# Designing a nanobody against a DUF4440 protein

The target is a DUF4440 domain-containing protein from Bacillales.

Target sequence: MENESAALKKHLCQLEQMLLKPEIRSSPKEPEKLLADDFFEFGSSGVDEGGLNIRKMTLYDFKIHPLSENAVLPTFRVKDETRRQDTLRSSIWKFCDGRWQMFFHQGTLIKS

Starting nanobody, numbered sequentially rather than by an antibody scheme: EVQLVESGGGLVQAGGSLRLSCVASGIESDLLYWAWYRQPPGNERDWVATILVTTTKAADSVKGRFTVSRDNAKNTLYLQMNSLEPEDTATYYCWDELNSIWGQGTLVTVSS

Predicted structure:
């Protein structure tokens, strides 16, 4: 039913936006609360800088693609205003033990 | 700051009923996703039931006996527990996935 899908889209969008917040990204433990135990990702940037990586990022064009009752593939764009870069993002979220958990994330850099 | 406060726990005989409440404060808009979990003595915290907007899911062990509902005007999540069994004895927690916030819990003891 479209109402359940719309509600799930809004909820997962909020979870993805939470993971982009600087206060969440600067904490080593806050992102883990939304991640699956076996979470993995492929990064879009070639460099992981030392120290605090506080970036201002805005999510847009959010869509979900249900894979099953308990697995969903969101796709969206992220504008990184700090690095002045845009990326295409995809994630796989699964519903397990009463919560939606991010199992996989991948970003792809968009040439400007 | 988001806070969750559970109430309604107590001692009840097997076959009895209880209604738990969880009041949310410090939110700017209605929580989309709420859940009840429980922790039996000496065991890990187990999922009980969730509500996403109006759609509910429940763990197999409580289906047909426990019903989750919400009252957005009061920012309150309910768990109606019927046909209680001694195995339902646990501390019951309210949980908000978006903010990763747990309540302090309310103890339910089911005597035979």
């Amino acid at each position: 039913m479209e109402n359940e899908s719309a509600a799930l889209k809004k909820h997962l969008c909020q979870l993805e936006q939470m993971l982009l917040k600087p206060e969440i990204r600067s904490s080593p433990k806050e992102p883990e609360k939304l991640l699956a135990d076996d979470f993995f990702e492929f990064g879009s940037s070639g460099v992981d800088e030392g120290g605090l990586n506080i970036r201002k990022m805005t999510l847009y064009d959010f869509k979900i693609h249900p894979l099953s009752e308990n697995a969903v593939l969101p796709t969206f764009r992220v504008k990184d205003e700090t690095r002045r870069q845009d990326t295409l993002r995809s994630s796989i979220w699964k519903f397990c033990d009463g919560r939606w958990q991010m199992f996989f994330h991948q970003g792809t850099l968009i040439k400007s | 700051e988001v806070q969750l406060v559970e109430s309604g726990g107590g001692l009840v005989q097997a076959g009895g009923s209880l209604r738990l409440s969880c009041v949310a404060s410090g939110i700017e808009s209605d929580l989309l996703y709420w859940a009840w979990y429980r922790q039996p003595p000496g065991n890990e915290r187990d999922w009980v039931a969730t509500i996403l907007v109006t759609t509910t899911k429940a763990a197999d062990s409580v289906k047909g006996r426990f019903t989750v509902s919400r009252d957005n005007a009061k920012n309150t999540l309910y768990l109606q527990m019927n046909s209680l069994e001694p195995e339902d004895t646990a501390t019951y927690y309210c949980w908000d996935e978006l903010n990763s916030i747990w309540g302090q819990g309310t103890l339910v003891t089911v005597s035979s």

All structures and effects on binding here are computed estimates, and none has been tested experimentally.

1. The first candidate combines L52S in CDR2 with E97D in CDR3. The binder's Leu52 lies against Ala7, Leu8 and His11 of the target's N-terminal helix, while its Glu97 hydrogen-bonds to target His11 and the Trp100 backbone and touches Leu15 and Arg99. Following these swaps, the modeled complex shows improved binding, and the candidate becomes the parent sequence. Ser52 hydrogen-bonds to target Glu4, as does the binder's Thr55, and the binder's Tyr33 now reaches Leu8. The shorter Asp97 keeps its contacts with His11 and Arg99. A better polar fit around Glu4 may contribute, but the two swaps cannot be separated.

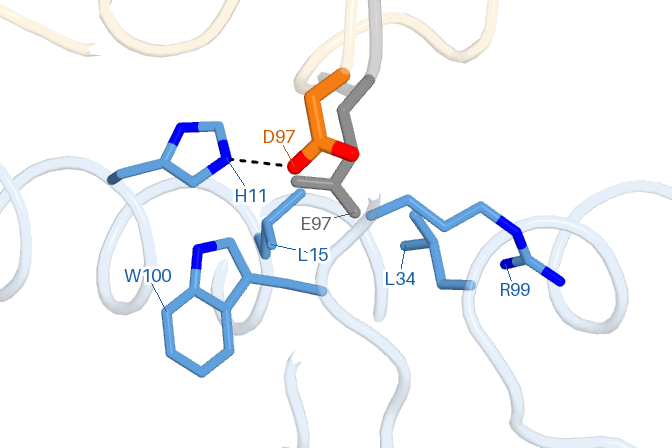
E97D, with the old side chain in gray, the new one in orange, and target His11, Leu15, Leu34, Arg99 and Trp100 in blue. Throughout, dashed lines are the polar contacts of just the one model drawn; the discussion ignores those that don't recur across predictions.

2. Next come L32I and S52T. Leu32, in CDR1, rests on target Lys10 and His11, and Ser52 bonds to Glu4. When you put both swaps into the binder, predicted affinity falls, so the parent stays. Ile32 adds a contact with target Ala7 and Thr52 keeps the hydrogen bond, while the binder's Leu98 loses target Leu15. Both new residues branch close to the backbone and may sit less comfortably, though the contacts offer no clear explanation.

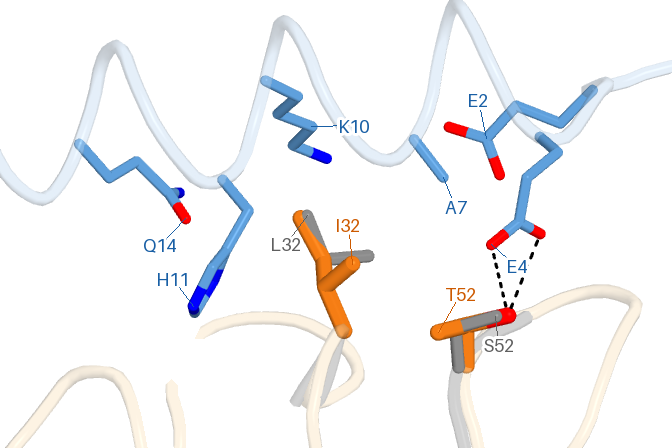
L32I and S52T, shown with target Glu4, Ala7, Lys10, His11 and Gln14.

3. S29E changes a CDR1 serine that only grazes target Gln14. Incorporating it is predicted to boost affinity, and this candidate becomes the parent. Glu29 forms a salt bridge with target Lys10. The likely benefit is a negative charge beside a positive one on the helix, at a position that previously contributed little.

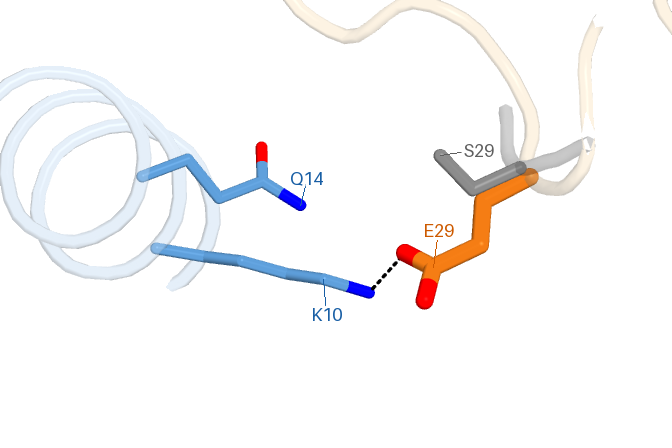
S29E beside target Lys10 and Gln14.

4. This candidate pairs K57Y with S100Q. Lys57, in CDR2, hydrogen-bonds to target Asn70 and leans on Phe95, while Ser100, in CDR3, touches target Lys33. The pair probably makes no real difference to predicted binding, and the parent is retained. Tyr57 keeps the Phe95 contact but gives up the hydrogen bond, and Gln100 extends to target Leu34. Either both changes matter little or they offset each other.

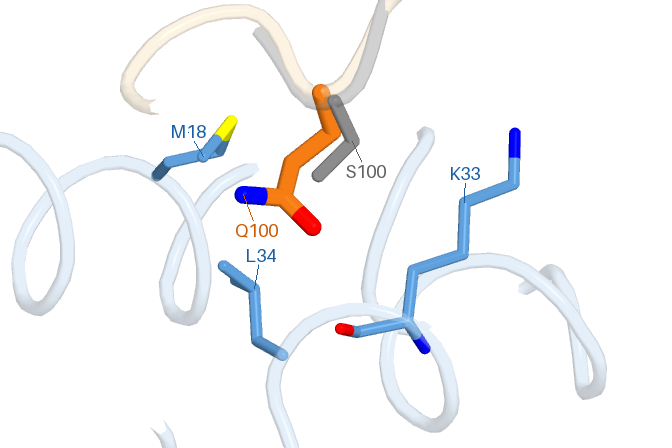
S100Q with target Met18, Lys33 and Leu34.

5. S52N replaces the serine bonded to target Glu4, and N99Q lengthens a CDR3 residue that brushes target Met18. Under these swaps, the computed affinity moves sharply downward, and neither is kept. Asn52 and Gln99 have no stable contact with the target, and the backbone of the binder's Thr55 loses its hydrogen bond to Glu4. I suspect asparagine disturbs the close fit around that glutamate, although N99Q may share the responsibility.

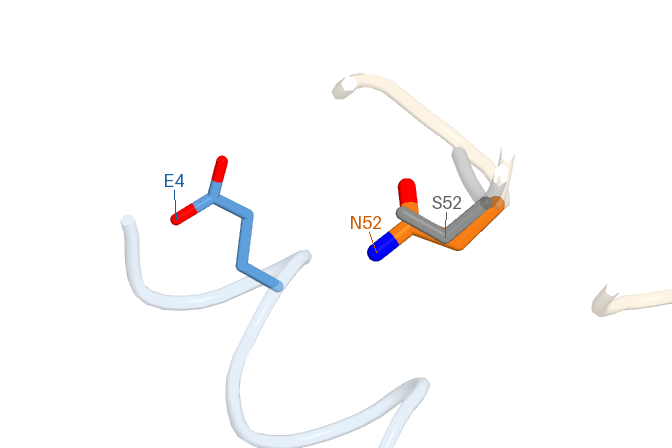
S52N near target Glu4.

6. Now S100Q is tested alone, replacing the serine that meets target Lys33. Following this swap, the complex shows essentially unchanged binding in the model, so the parent stands. Glutamine again reaches both Lys33 and Leu34 of the target, but the added contact seems worth little. This also suggests that K57Y was close to neutral in candidate 4.

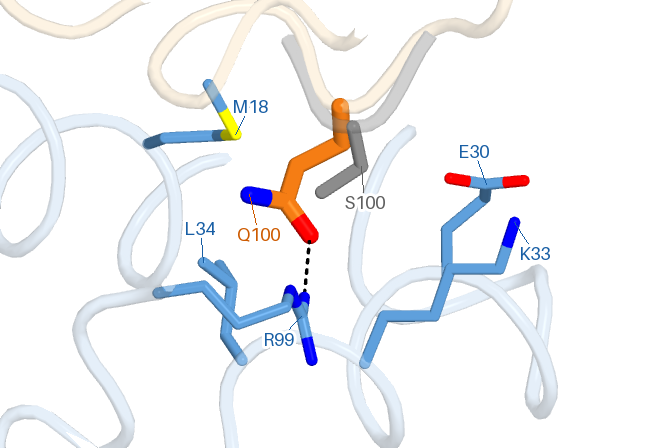
S100Q among target Met18, Glu30, Lys33, Leu34 and Arg99.

7. Y33L and L98F take one aromatic ring away and add another. Tyr33, in CDR1, spans target Leu8, His11 and Trp100, and Leu98, in CDR3, lies along target Gln14 and Leu15. When you put these into the binder, predicted affinity falls steeply, and the parent is kept. The model no longer places the binder with confidence, so there are no new contacts to interpret. Leucine may be too small to replace the tyrosine, phenylalanine may be too bulky, or both.

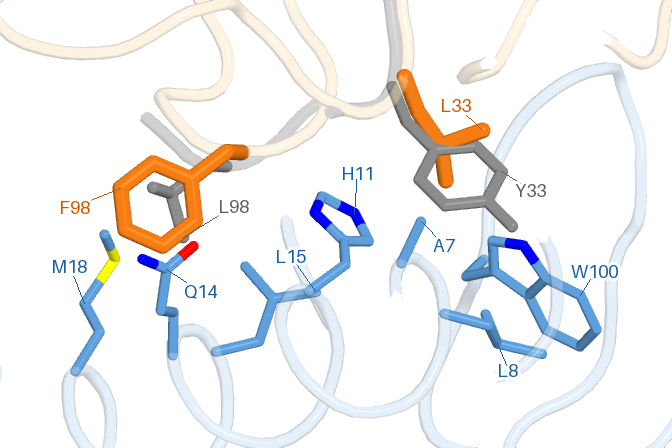
L98F and Y33L with target Leu8, His11, Gln14, Leu15, Met18 and Trp100.

8. E29D shortens the binder side chain that forms the salt bridge with target Lys10. Incorporating it is not expected to alter affinity appreciably, and Glu29 stays. Asp29 loses the bridge and just skims target Gln14, while the binder's Asp97 gains a bond to the target's Trp100 backbone and its Leu98 picks up Met18. Those gains may compensate, or a negative charge near Lys10 may be enough without direct pairing.

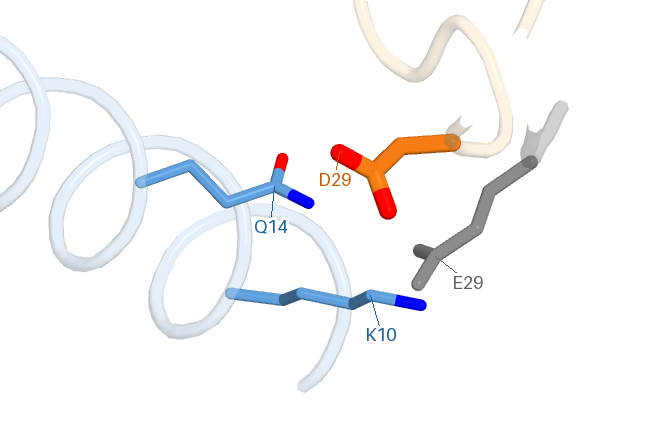
E29D beside target Lys10 and Gln14.

9. Here A35S accompanies L98F. Ala35, in CDR1, makes only glancing contact with target Gly98, and the binder's Leu98 sits against Gln14 and Leu15. The combination probably impairs binding, going by the model, and is dropped. Ser35 remains marginal, and Phe98 adds target Met18. At the target's Gly98 backbone, a hydrogen bond from the binder's Thr50 disappears and one from Tyr37 appears. Either swap could be responsible. Since Phe98 allows a defined pose here, Y33L likely contributed to the larger loss in candidate 7.

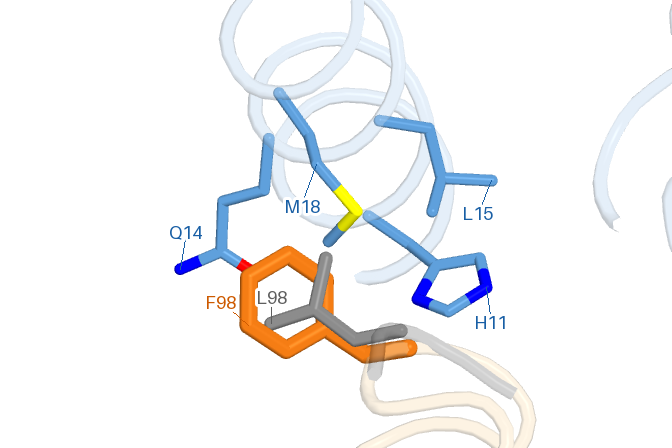
L98F with target His11, Gln14, Leu15 and Met18.

10. L32A and Y33I shrink neighboring CDR1 residues, the leucine on target Lys10 and His11 and the tyrosine across Leu8, His11 and Trp100. Under these swaps, predicted affinity moves downward, leaving the parent in place. Each new side chain touches only His11. The binder's Asp97 also loses target Arg99, and its Thr55 loses the backbone bond to Glu4, though Lys57 gains one to the target's Glu69 backbone. The smaller pair seems to cover too little of the helix.

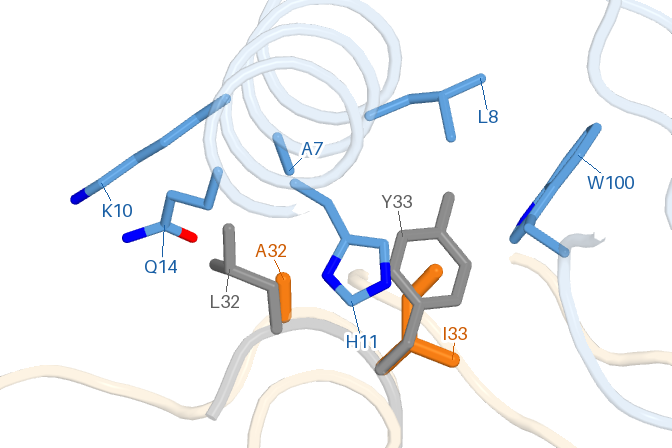
Y33I and L32A with target Ala7, Leu8, Lys10, His11, Gln14 and Trp100.

11. The next swaps are K57S and L98E. The binder's Lys57 contacts target Asn70 and Phe95, and its Leu98 covers Gln14 and Leu15. Following the two changes, the modeled complex shows severely impaired binding, and both are discarded. Ser57 hardly reaches Phe95, which also loses the binder's Trp47, and Glu98 contacts His11 instead of the leucine's partners. The backbone bond from binder Thr55 to Glu4 goes too. Placing a charge beside a nonpolar patch while uncovering Phe95 is plausibly costly, but the shares are unknown.

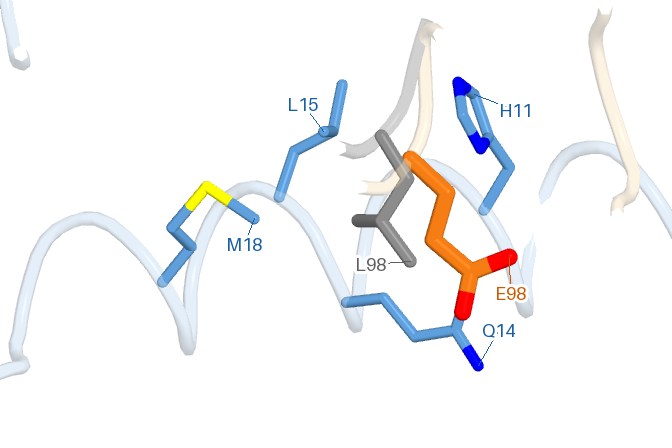
L98E with target His11, Gln14, Leu15 and Met18.

12. T50P changes a CDR2 threonine that touches target Phe95 and hydrogen-bonds to the backbone of Gly98, in the adjoining loop. When you put it into the binder, computed affinity falls a long way, and the parent remains. No reliable bound arrangement emerges. Proline has neither a hydroxyl nor a backbone NH, and it restricts the chain, so it could both remove the hydrogen bond and distort the start of CDR2.

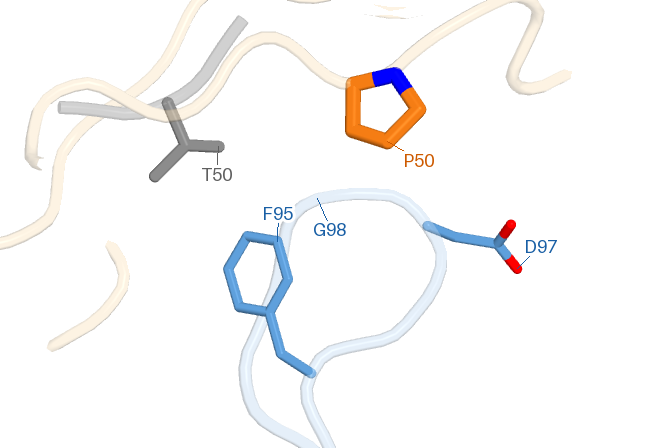
T50P laid onto the parent's pose, with target Phe95, Asp97 and Gly98.

13. This candidate joins L31I to S100Q. Leu31, in CDR1, has no lasting contact with the target, and the binder's Ser100 touches Lys33. Incorporating both is predicted to boost affinity, giving a new parent sequence. Gln100 meets target Lys33 and Leu34 as before, and Ile31 makes no persistent contact. Because S100Q alone was neutral, the gain appears to need L31I, by itself or in combination. The contacts do not explain it, though an effect on the shape of CDR1 is possible.

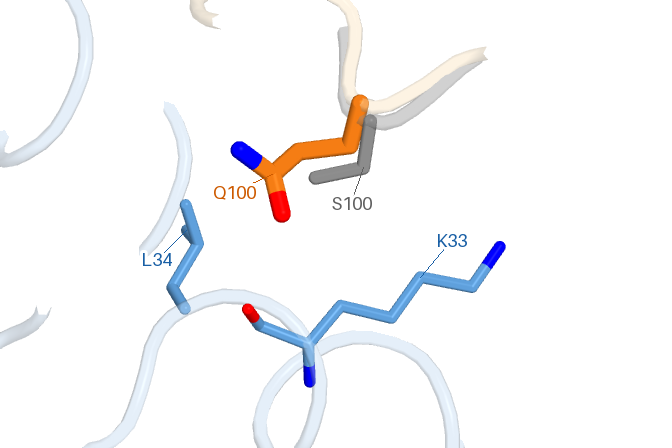
S100Q with target Lys33 and Leu34.

14. D30E and T54S are both conservative. Asp30, in CDR1, has no regular partner on the target, whereas Thr54, in CDR2, bonds to Glu4 through both backbone and side chain. These swaps probably make no difference to modeled binding and are not carried forward. Glu30 stays uninvolved, Ser54 preserves the bonding to Glu4, and small gains and losses occur elsewhere. The threonine's methyl group looks dispensable when the hydroxyl remains.

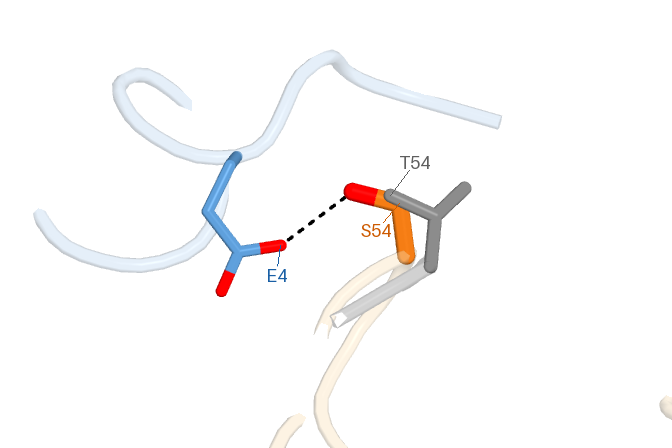
T54S next to target Glu4.

15. Y33N is a single swap of the binder tyrosine that bridges target Leu8, His11 and Trp100. Under it, the expected affinity moves downward, so the parent keeps Tyr33. Asn33 touches and hydrogen-bonds to His11 but reaches neither Leu8 nor Trp100, and the binder's Trp95 loses target Arg99. With no second swap to confuse matters, this suggests that the ring's broad packing is worth more than the new hydrogen bond.

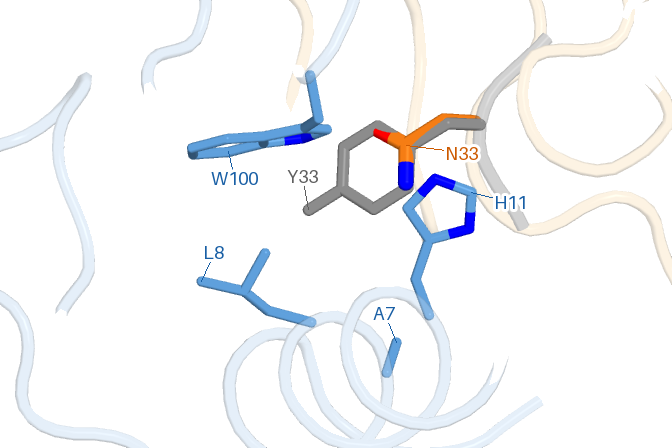
Y33N with target Ala7, Leu8, His11 and Trp100.

16. Y33L is now paired with L98Y, changing the binder residues that cover target Leu8, His11 and Trp100 on one side and Gln14 and Leu15 on the other. Following these swaps, the complex shows greatly impaired binding in the prediction, and the parent is unchanged. Leu33 retains only His11, and Tyr98 only Gln14. The binder's Trp95 and Asp97 both lose target Arg99, and its Tyr37 no longer rests against Gly98. A poorer fit at the helix apparently loosens the neighboring contacts, though neither swap can be singled out.

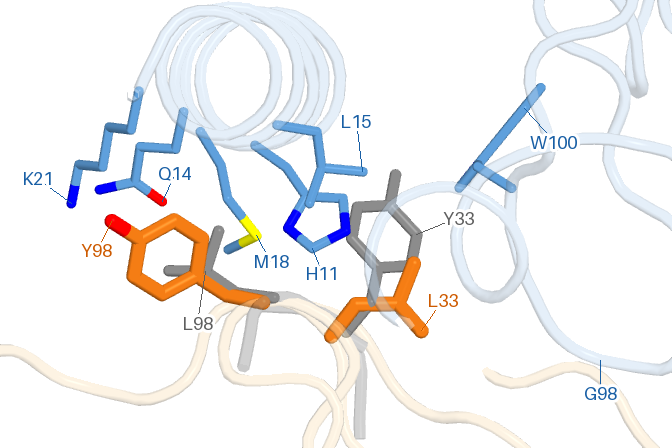
L98Y and Y33L with target His11, Gln14, Leu15, Met18, Gly98 and Trp100.

17. K57R replaces the binder lysine that bonds to target Asn70 and lies on Phe95. When you put it into the binder, predicted affinity holds, and Lys57 is retained. Arginine preserves both interactions and adds a hydrogen bond to the target's Glu69 backbone. That bond may gain little because water can satisfy the same groups.

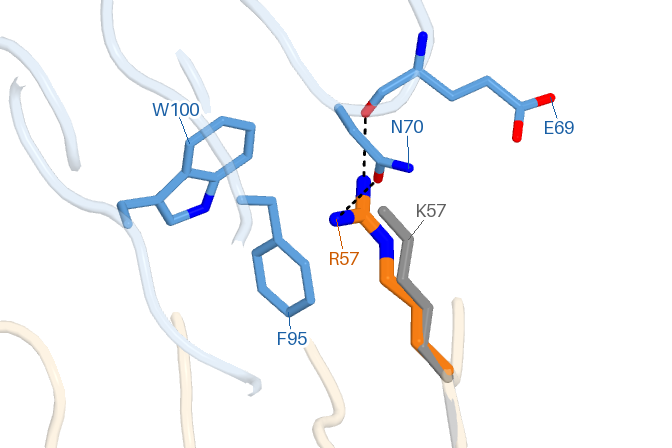
K57R with target Glu69, Asn70, Phe95 and Trp100.

The best design overall is candidate 13, which carries S29E, L31I, L52S, E97D and S100Q. It has a confidently modeled interface and is predicted to bind far better than the starting nanobody.

Final sequence: EVQLVESGGGLVQAGGSLRLSCVASGIEEDILYWAWYRQPPGNERDWVATISVTTTKAADSVKGRFTVSRDNAKNTLYLQMNSLEPEDTATYYCWDDLNQIWGQGTLVTVSS

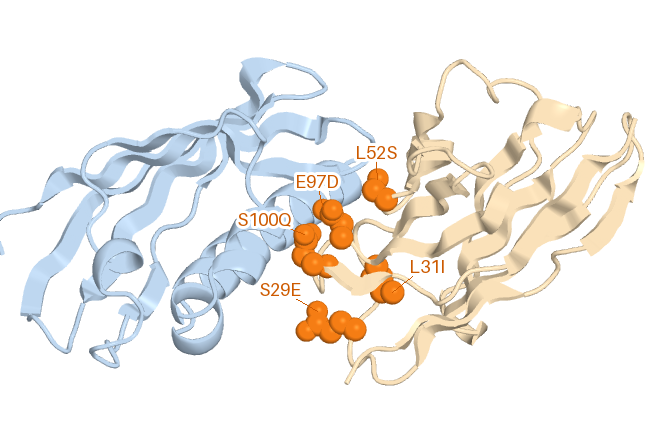
The final complex, with the target in pale blue, the binder in pale orange and side chains that differ from the start as orange spheres.

Along the target's N-terminal helix, the predictions favor small hydroxyl-bearing binder residues around Glu4: serine at 52, threonine or serine at 54, and threonine at 55. They favor an acidic residue at 29 near target Lys10, and Leu32 and Asp97 against His11. The binder's Tyr33 ties the helix to target Trp100, and its Leu98 covers Gln14 and Leu15.

At the target's strands and loop from Phe95 to Arg99, the models retain the binder's Tyr37, Trp47, Thr50 and Trp95, although only Thr50 was varied. Binder position 57 accepts lysine, arginine or tyrosine, all large enough to lie on target Phe95. Serine or glutamine serves at position 100, and Ile31 is favored alongside the glutamine for reasons the contacts leave open.

The predictions argue most directly against proline at binder position 50 and against giving up the ring at 33. With less certainty, since these swaps came in pairs, they also disfavor aromatic or acidic residues at 98, asparagine or threonine at 52, alanine or isoleucine at 32, and serine at 35 or 57.